Antibody substitutions against a Leucobacter helix-turn-helix protein

The target was a helix-turn-helix protein from Leucobacter, possibly a single domain of it, and the binder was an antibody Fv.

Target sequence: MLLVRQEIGDVLRDFRLQKGRTLRQVAGDASVALGYLSEVERGQKEASSEILAAVADALDTPLSVILGEVSERLAIVEGLSLPMPSRVPDTVPVELVSGYGSELVTR

Starting design: VH: EVKLVESGGGLVKPGGSLKLSCAASGFAFSEYRMSWVRQTPEKRLEWVVSIGVAGDTYYLDSVKGRFTVSRDNARNILYLQMTSLRSEDTAMYFCARDGYDEDTDLDAMDVWGAGTSVTVSS VL: DVLMTQTPLSLPVSLGDQASISCRSSQTLLRSNGDNDLDWFLQKPGQSPKLLIYKASNRFSGVPDRFSGSGSGTDFTLKISRVEAEDLGVYYCFQSLQYPRTFGGGTKLEIK

The predicted pose of the binder on its target:
Amino acid sequence: MLLVRQEIGDVLRDFRLQKGRTLRQVAGDASVALGYLSEVERGQKEASSEILAAVADALDTPLSVILGEVSERLAIVEGLSLPMPSRVPDTVPVELVSGYGSELVTR
Amino acid sequence: EVKLVESGGGLVKPGGSLKLSCAASGFAFSEYRMSWVRQTPEKRLEWVVSIGVAGDTYYLDSVKGRFTVSRDNARNILYLQMTSLRSEDTAMYFCARDGYDEDTDLDAMDVWGAGTSVTVSS
Amino acid sequence: DVLMTQTPLSLPVSLGDQASISCRSSQTLLRSNGDNDLDWFLQKPGQSPKLLIYKASNRFSGVPDRFSGSGSGTDFTLKISRVEAEDLGVYYCFQSLQYPRTFGGGTKLEIK
């Protein structure tokens, strides 16, 4: 099971799309082959640390932010945390969501 | 025209060797992951191996150690070196391109060759 | 390995009928990004397989709109709204989420 490279690829693609960038633009800015970046985003190839840093720079996004998001998505898949709407919800208490919140929070 | 043409198939005895070739044209071959897929006489399709843009390889377990995929980007040729052939390796072998396109989110084997036949029989 | 199970094995139809082919995977094909890594191929008699549908529901270039794919997770369906003679052949589903990549056993679409 190679979930790590899939999550890395998905996160890179999501940040790229949020920034309105094309695959070609990011590959060019990171000085990587278009096909290589495509494989990385599709989870078919693990990028080296050098490539991850170059892509992060091309996305104007700190590598630590990218890896933090990867870590958070992996934790959900590993069952170490639940996808809560927010750790610090608005002033409306979330514990009043009966049946749902109690089973998620107990973990 | 995007085109893949396989060759090198034939009849071989168990334990024998064959080297398949796939000539690619009409696209930037070095920018694509390439795969070999085989079809058994029972018409079952089986993915065999992929080779990535950086030369990374992924094999079906039953062929690992016996088959070696390689690519020659200067000549646009994909190879499959087969050794220690078994009767269960008898199949039509197809070369396929793993296509991608960001505008359509394409991520699939979009171009196939016509195949080359391998028969392993005493 | 992800086991792919297609039903039916054979689907006899009259021209103009609607056809529906099922594919079930032994593990989810849904990625965390919402994509399903499930493709459909058609192999016409004497030809190599050709891509019809990718990511469960996207029609490949040049594929007529009478073909549609649906489903998510482990259950997927290919529908043909009005079968034409050129649609006859064997349909295969395929997953590319995990290695080894695996095909379904095929569904033969044939005239009654």
């Amino acid at each position: 099971m190679l979930l790590v490279r899939q999550e890395i690829g998905d996160v890179l693609r999501d940040f790229r799309l949020q920034k309105g960038r094309t695959l070609r633009q990011v590959a060019g800015d990171a000085s990587v082959a278009l096909g290589y970046l495509s494989e990385v985003e599709r989870g078919q190839k693990e990028a080296s640390s050098e490539i991850l840093a170059a892509v992060a720079d091309a996305l104007d996004t700190p590598l630590s932010v990218i890896l933090g998001e990867v870590s958070e998505r992996l934790a959900i898949v590993e069952g170490l945390s639940l996808p809560m709407p927010s750790r610090v919800p608005d002033t409306v208490p979330v514990e009043l969501v009966s049946g749902y919140g109690s089973e998620l929070v107990t973990r | 025209e995007v085109k893949l043409v396989e060759s090198g198939g034939g009849l071989v005895k168990p334990g024998g060797s064959l080297k398949l070739s796939c000539a690619a044209s009409g696209f930037a071959f070095s920018e694509y992951r390439m795969s070999w897929v085989r079809q058994t006489p029972e018409k079952r399709l089986e993915w065999v191996v992929s080779i990535g843009v950086a030369g990374d390889t992924y094999y079906l377990d039953s062929v690992k150690g016996r088959f070696t995929v390689s690519r020659d980007n200067a000549r646009n040729i994909l190879y499959l070196q087969m050794t220690s052939l078994r009767s269960e390796d008898t199949a039509m072998y197809f070369c396929a391109r793993d296509g991608y396109d960001e505008d359509t989110d394409l991520d699939a084997m979009d171009v196939w060759g016509a195949g080359t036949s391998v028969t392993v029989s005493s | 390995d992800v086991l792919m199970t297609q039903t039916p094995l054979s689907l006899p139809v009259s021209l103009g009928d609607q056809a529906s082919i099922s594919c079930r995977s032994s593990q989810t094909l849904l990625r965390s990004n919402g994509d399903n890594d499930l493709d459909w191929f058609l192999q016409k008699p004497g030809q190599s397989p050709k891509l019809l549908i990718y990511k469960a529901s996207n029609r490949f270039s040049g594929v007529p709109d009478r073909f549609s794919g649906s489903g998510s997770g482990t259950d997927f369906t290919l529908k043909i709204s009005r079968v034409e003679a050129e649609d006859l052949g064997v349909y295969y589903c395929f997953q590319s989420l995990q290695y080894p990549r695996t095909f379904g056993g095929g569904t033969k679409l044939e005239i009654k």

The site was largely helical and highly charged, running from Gln6 to Leu23 and from Leu34 to Lys45. Binder residues carry H: (heavy) or L: (light) and are numbered sequentially along each chain; unprefixed residues are the target's. All structures and binding outcomes here were computed, not measured. Each trial was compared with the reference, the best design up to that point.

Trial 1, H:E31Q + H:R33L + H:Y58S + H:E102D, ranked lower than the starting design. H:Arg33 had formed a salt bridge with Glu39 and, like H:Tyr58, a hydrogen bond to the Gln44 backbone. Losing all three was the likely cost, since H:Gln31 still reached the Gly35 backbone and H:Asp102 still paired with Arg16.

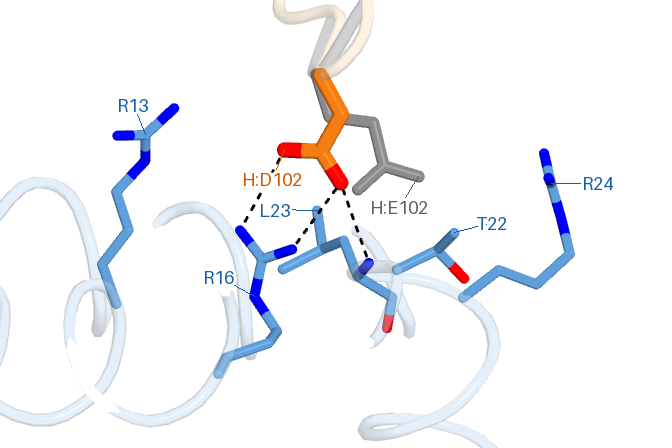
H:E102D near Arg16, Thr22 and Leu23, with the old side chain gray, the new one orange and target residues blue. The close-ups each come from a single predicted structure, whose polar contacts are dashed; the description keeps to bonds found in a majority of the models.

In trial 2, H:R33G + H:G99D + L:Y99H was predicted to be damaging. Glycine in CDR-H1 gave up the arginine's bonds and packing at Glu39 and Gln44. H:Asp99 only grazed Arg42, and a new hydrogen bond from L:His99 to Arg5 apparently did not compensate.

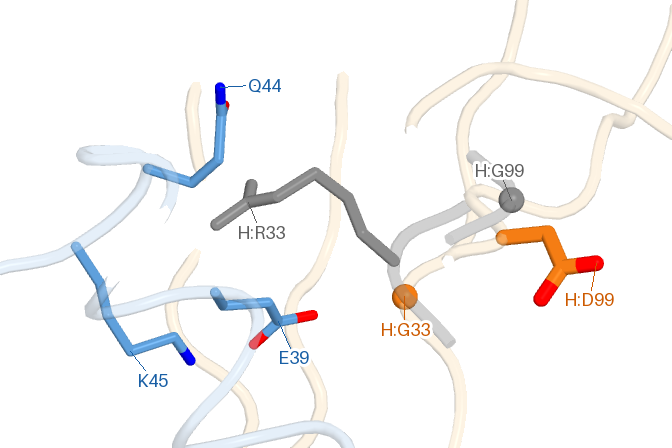
H:R33G and H:G99D with Glu39, Gln44 and Lys45.

Trial 3, H:E31S + H:E102F + L:N33W + L:R101T, scored far below the reference and yielded no reliable complex. Aromatic rings replaced two polar partners, H:Glu102 at Arg16 and L:Asn33 at Asp10. Either could have been too bulky for its place.

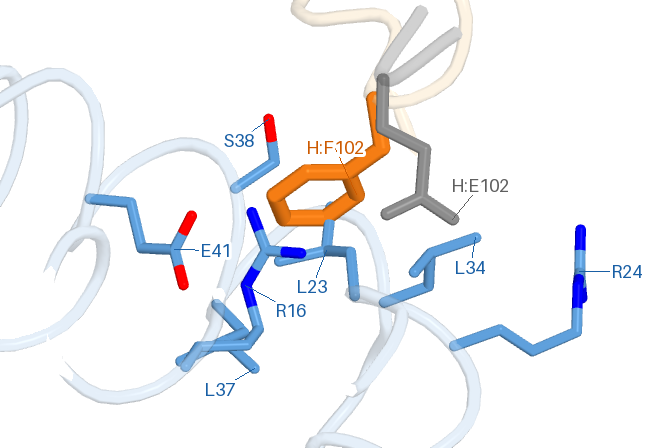
H:E102F laid onto the earlier design's pose, near Arg16, Leu23 and Arg24.

Trial 4, H:Y100F + L:N33G, ranked higher and became the reference. Without its hydroxyl, the CDR-H3 ring lost a hydrogen bond to Gly35 and its contact with Arg42, but now reached Leu23 and Leu34, a natural setting for a nonpolar group. L:Gly33 bonded to Asp10 through its backbone, while nearby L:Arg31 added bonds to the Gln6 and Glu41 backbones. Either substitution could have supplied the gain.

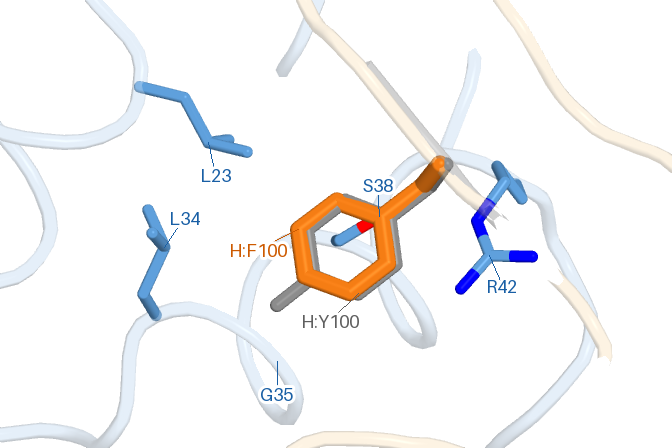
H:Y100F among Leu23, Leu34, Gly35 and Ser38.

In trial 5, H:R33Y + H:D107N + L:S32A was expected to hurt badly, and the Fv could not be placed with confidence. L:Ser32 in CDR-L1 had hydrogen-bonded to Glu7, Asp10 and Arg73, which a methyl group cannot do. Asparagine also removed the charge that had paired H:Asp107 with Arg42.

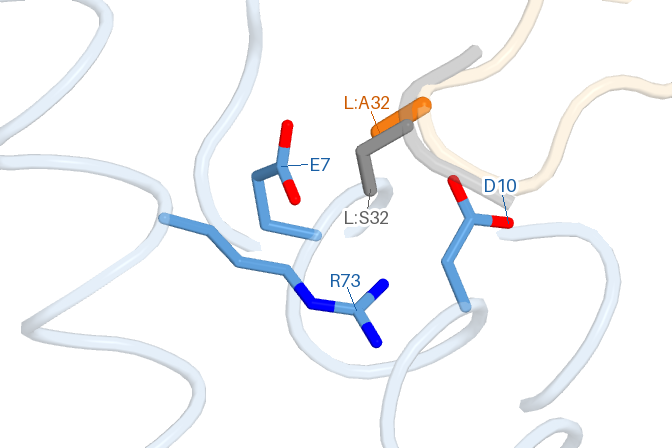
L:S32A beside Glu7, Asp10 and Arg73.

Trial 6, H:V53N + H:F100G + H:D107Y + L:R31K, ranked far lower, with no dependable binding geometry. It removed the ring against Leu23 and Leu34 and put a polar group where H:Val53 had covered Gly35 and Tyr36. Lysine kept the charge of L:Arg31, but has fewer donors for its bonds to Asp10 and three backbone sites.

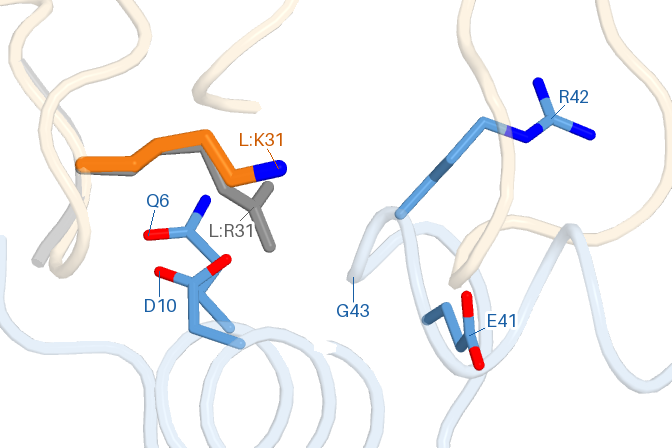
L:R31K laid onto the earlier design's pose, near Gln6, Asp10, Glu41 and Arg42.

For trial 7, H:D56W + L:L97T was predicted to be very damaging. Tryptophan lay against Glu39 and Lys45 but forfeited the salt bridge to Lys45, and its CDR-H2 neighbors lost contact with Tyr36, suggesting that its bulk displaced the loop. L:Thr97 kept a backbone bond to Gln6 without the leucine's packing.

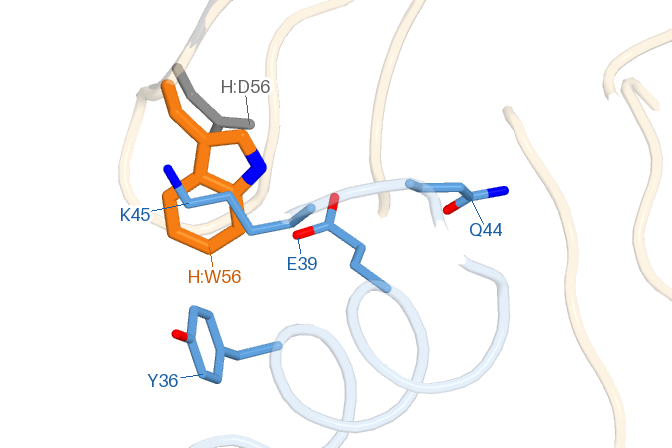
H:D56W near Tyr36, Glu39 and Lys45.

Trial 8, H:A54E + H:E102D + H:D107Q + L:R101W, scored above the reference and replaced it. H:Glu54 added a salt bridge to Lys45, and the shorter H:Asp102 kept Arg16 while gaining a bond to the Arg24 backbone. H:Gln107 surrendered the Arg42 salt bridge, but H:Asp98 took it up, and L:Asp35 paired with Arg13. L:Trp101 traded a hydrogen bond to Gln44 for packing. Better charge pairing may have helped, though H:E102D had also featured in the lower-ranking trial 1.

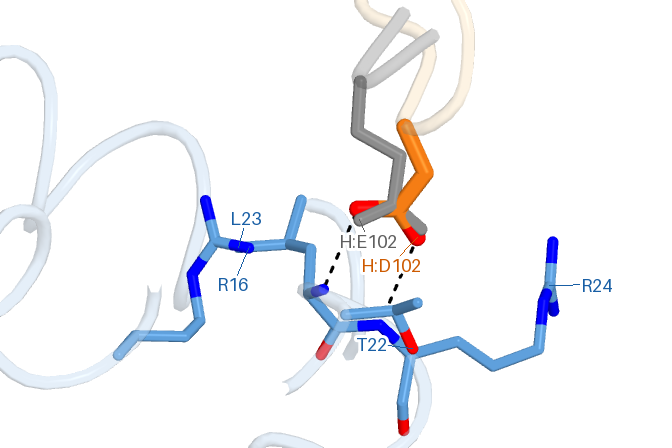
H:E102D with Arg16, Thr22, Leu23 and Arg24.

Trial 9, H:V53Y + H:Q107H + L:S32K + L:S96W, scored far below the new reference, and its placement was uncertain. Crowding was a plausible cause: tyrosine replaced a valine already close against Gly35, Tyr36 and Glu39, and a long cation replaced the serine bonded to Arg73.

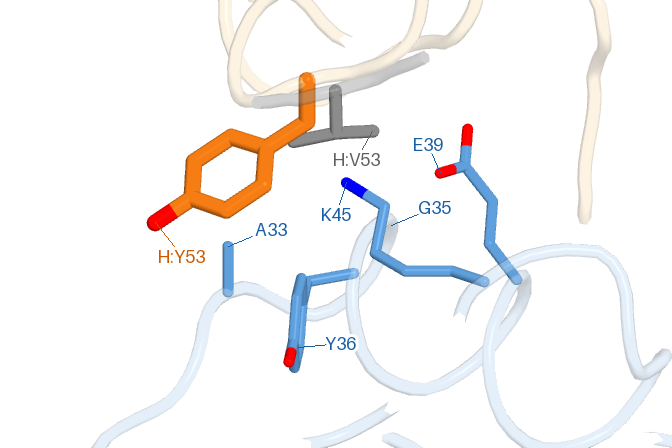
H:V53Y beside Gly35, Tyr36 and Glu39.

In trial 10, H:D98E + H:F100V + H:D105L ranked much lower. H:Glu98 preserved the Arg42 salt bridge, which pointed toward the other two substitutions. Valine touched only Ser38, where phenylalanine had also reached Leu23, Leu34 and Gly35, and leucine abandoned the Arg13 salt bridge with little in return.

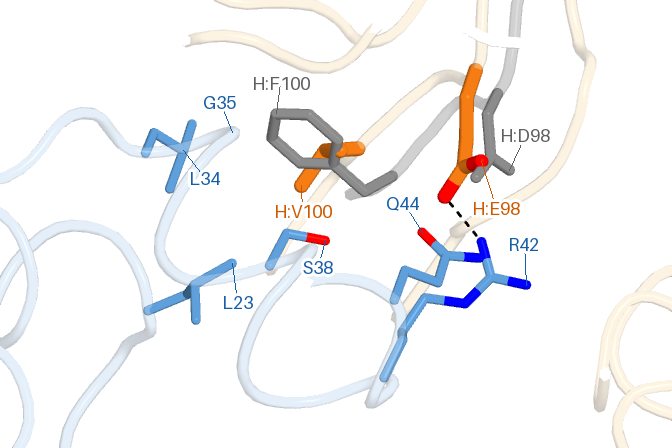
H:F100V and H:D98E with Leu23, Leu34, Ser38 and Arg42.

Trial 11, H:R33M + H:G55S + H:D105N, was predicted to be advantageous and was carried forward. H:Asn105 exchanged the Arg13 salt bridge for packing on Leu23 and hydrogen bonds to Ser38 and Glu41, which suit an amide able to donate as well as accept. H:Asp102 lost its Arg16 salt bridge, but it, H:Asp103 and H:Thr104 gained backbone bonds to Leu23, Arg16 and Arg13, respectively. This reseating of CDR-H3 probably mattered, since H:Met33 retained only packing on Gln44 and H:Ser55 made no lasting contact.

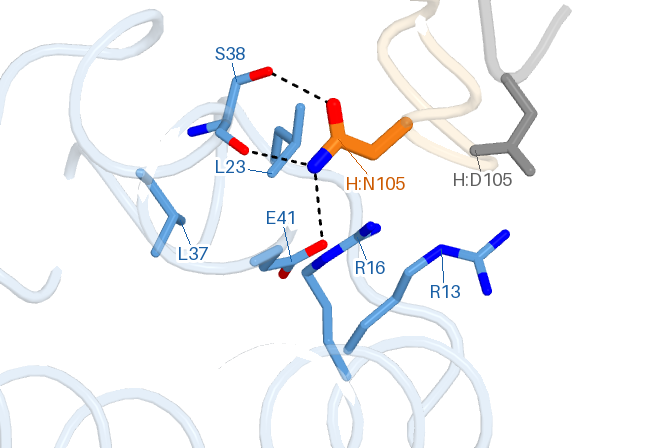
H:D105N among Arg13, Leu23, Ser38 and Glu41.

Trial 12, H:G52K + H:D102H, was expected to hurt considerably. Histidine still touched Thr22 but lost the bonds to the Leu23 and Arg24 backbones, and the next two CDR-H3 residues lost theirs to Arg16 and Arg13. H:Lys52 reached Glu39 and bonded to the Gln44 backbone, but H:Tyr58 let go of it.

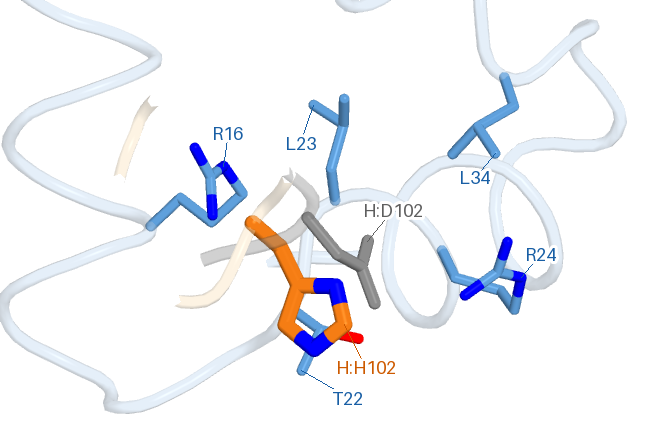
H:D102H near Thr22, Leu23 and Arg24.

In trial 13, H:D56I + H:N105Y + L:S32R ranked far lower and gave no credible complex. Three small polar residues, engaging Lys45, Ser38 and Glu41, and the Glu7, Asp10 and Arg73 cluster, all became larger. Arginine might suit the acids in that cluster, but would also face Arg73.

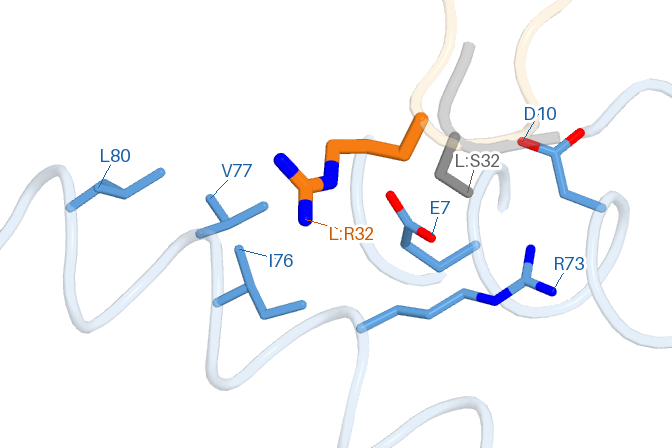
L:S32R near Glu7, Asp10 and Arg73.

Trial 14, H:Y58K + L:Y99W, was predicted to be tolerated, ranking about level, so the reference stayed. Both tyrosines' hydrogen bonds to Gln44 disappeared and H:Lys58 sat near the like-charged Arg5. L:Trp99 still packed on Gln44, suggesting that these bonds were dispensable or offset by packing.

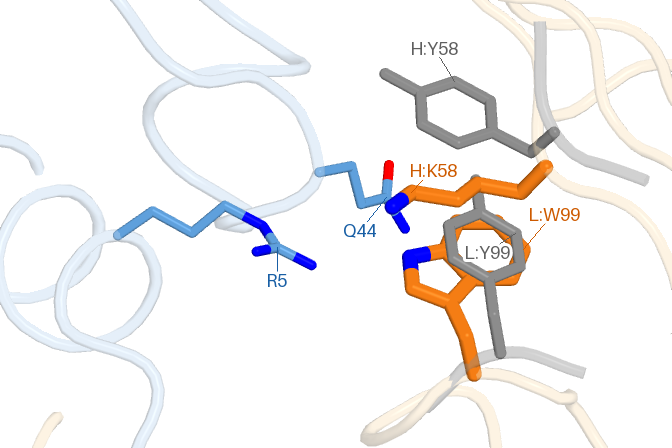
L:Y99W and H:Y58K with Arg5 and Gln44.

Trial 15, H:M33L + H:E54A + H:F100Y + L:G33S, scored below the reference. Tyrosine recovered the Gly35 hydrogen bond and still met both leucines, and L:Ser33 touched Asp10. The likelier costs were alanine's loss of Tyr36 and Lys45, H:Leu33 leaving Gln44 for Glu39, and the disappearance of the CDR-H3 backbone bonds gained in trial 11.

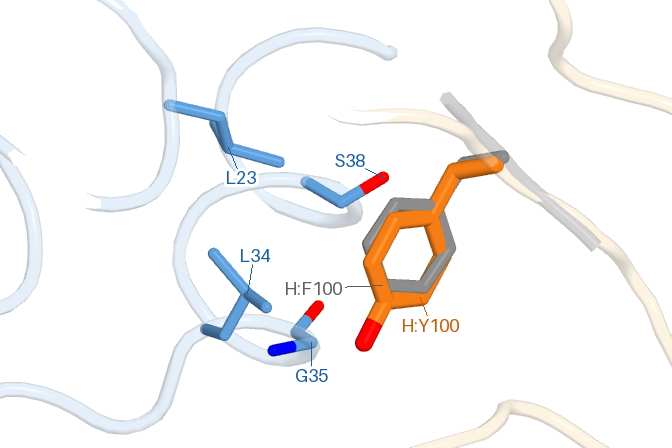
H:F100Y with Leu23, Leu34, Gly35 and Ser38.

For trial 16, H:N105D + L:G33R + L:D35F was predicted to be severely damaging. H:Asp105 returned to Arg13, leaving Ser38 and Glu41, and the same CDR-H3 backbone bonds vanished. L:Phe35 replaced a salt bridge to Arg13 with packing, while L:Arg33 paired with Glu69 but approached the like-charged Arg73.

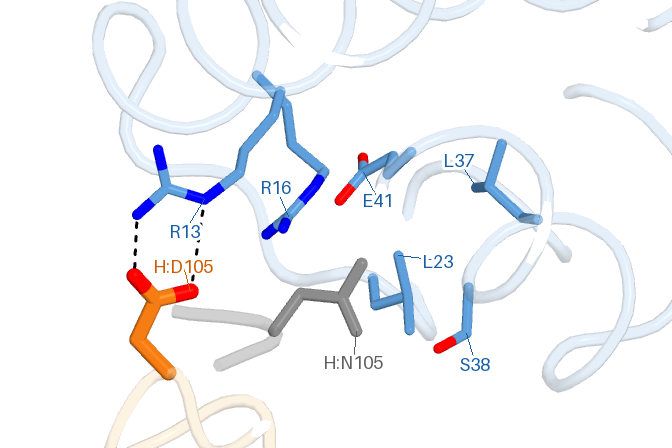
H:N105D near Arg13, Ser38 and Glu41.

Trial 17, H:V53G + L:S32E, ranked far lower. Glycine lost the valine's packing on Gly35 and Glu39 and its backbone bond to Glu39. Glutamate gave up the serine's hydrogen bonds and brought a negative charge close to Glu7, so both substitutions plausibly contributed.

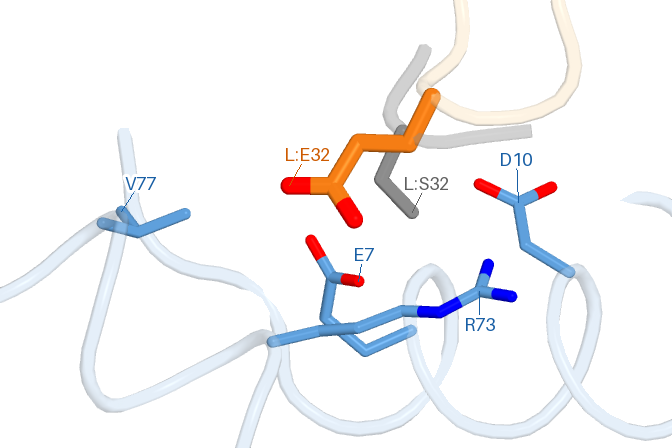
L:S32E beside Glu7, Asp10 and Arg73.

The best design came from trial 11 and ranked far higher than the start, with a confidently predicted interface. It carried H:R33M + H:A54E + H:G55S + H:Y100F + H:E102D + H:D105N + H:D107Q + L:N33G + L:R101W.

Final design: VH: EVKLVESGGGLVKPGGSLKLSCAASGFAFSEYMMSWVRQTPEKRLEWVVSIGVESDTYYLDSVKGRFTVSRDNARNILYLQMTSLRSEDTAMYFCARDGFDDDTNLQAMDVWGAGTSVTVSS VL: DVLMTQTPLSLPVSLGDQASISCRSSQTLLRSGGDNDLDWFLQKPGQSPKLLIYKASNRFSGVPDRFSGSGSGTDFTLKISRVEAEDLGVYYCFQSLQYPWTFGGGTKLEIK

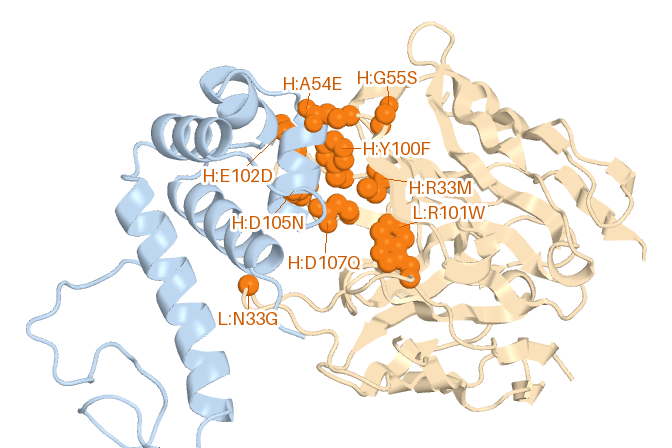
The final complex, target pale blue and binder pale orange, with side chains that differ from the start as orange spheres.

Because substitutions always came in groups, the preferences at single positions remain inferences. In CDR-H3, the predictions favored phenylalanine at H:100 against Leu23 and Leu34, a short acid at H:102 bonding to the Leu23 and Arg24 backbones, and asparagine at H:105 for Ser38 and Glu41. Elsewhere they favored compact, nonpolar H:Val53 over Gly35 and Glu39, and acids facing the target's basic residues: H:Glu54 and H:Asp56 at Lys45, H:Asp98 at Arg42 and L:Asp35 at Arg13. CDR-L1 did best with L:Arg31 paired to Asp10, the small hydroxyl of L:Ser32 among Glu7, Asp10 and Arg73, and glycine at L:33.

The predictions disfavored designs that replaced L:Ser32 or H:Val53, shrank the ring at H:100, put rings at H:102 or H:105, or made H:56 hydrophobic. Salt bridges were not all equally valuable: the best design gave up several, while seating CDR-H3 on the target through neutral side chains and backbone hydrogen bonds.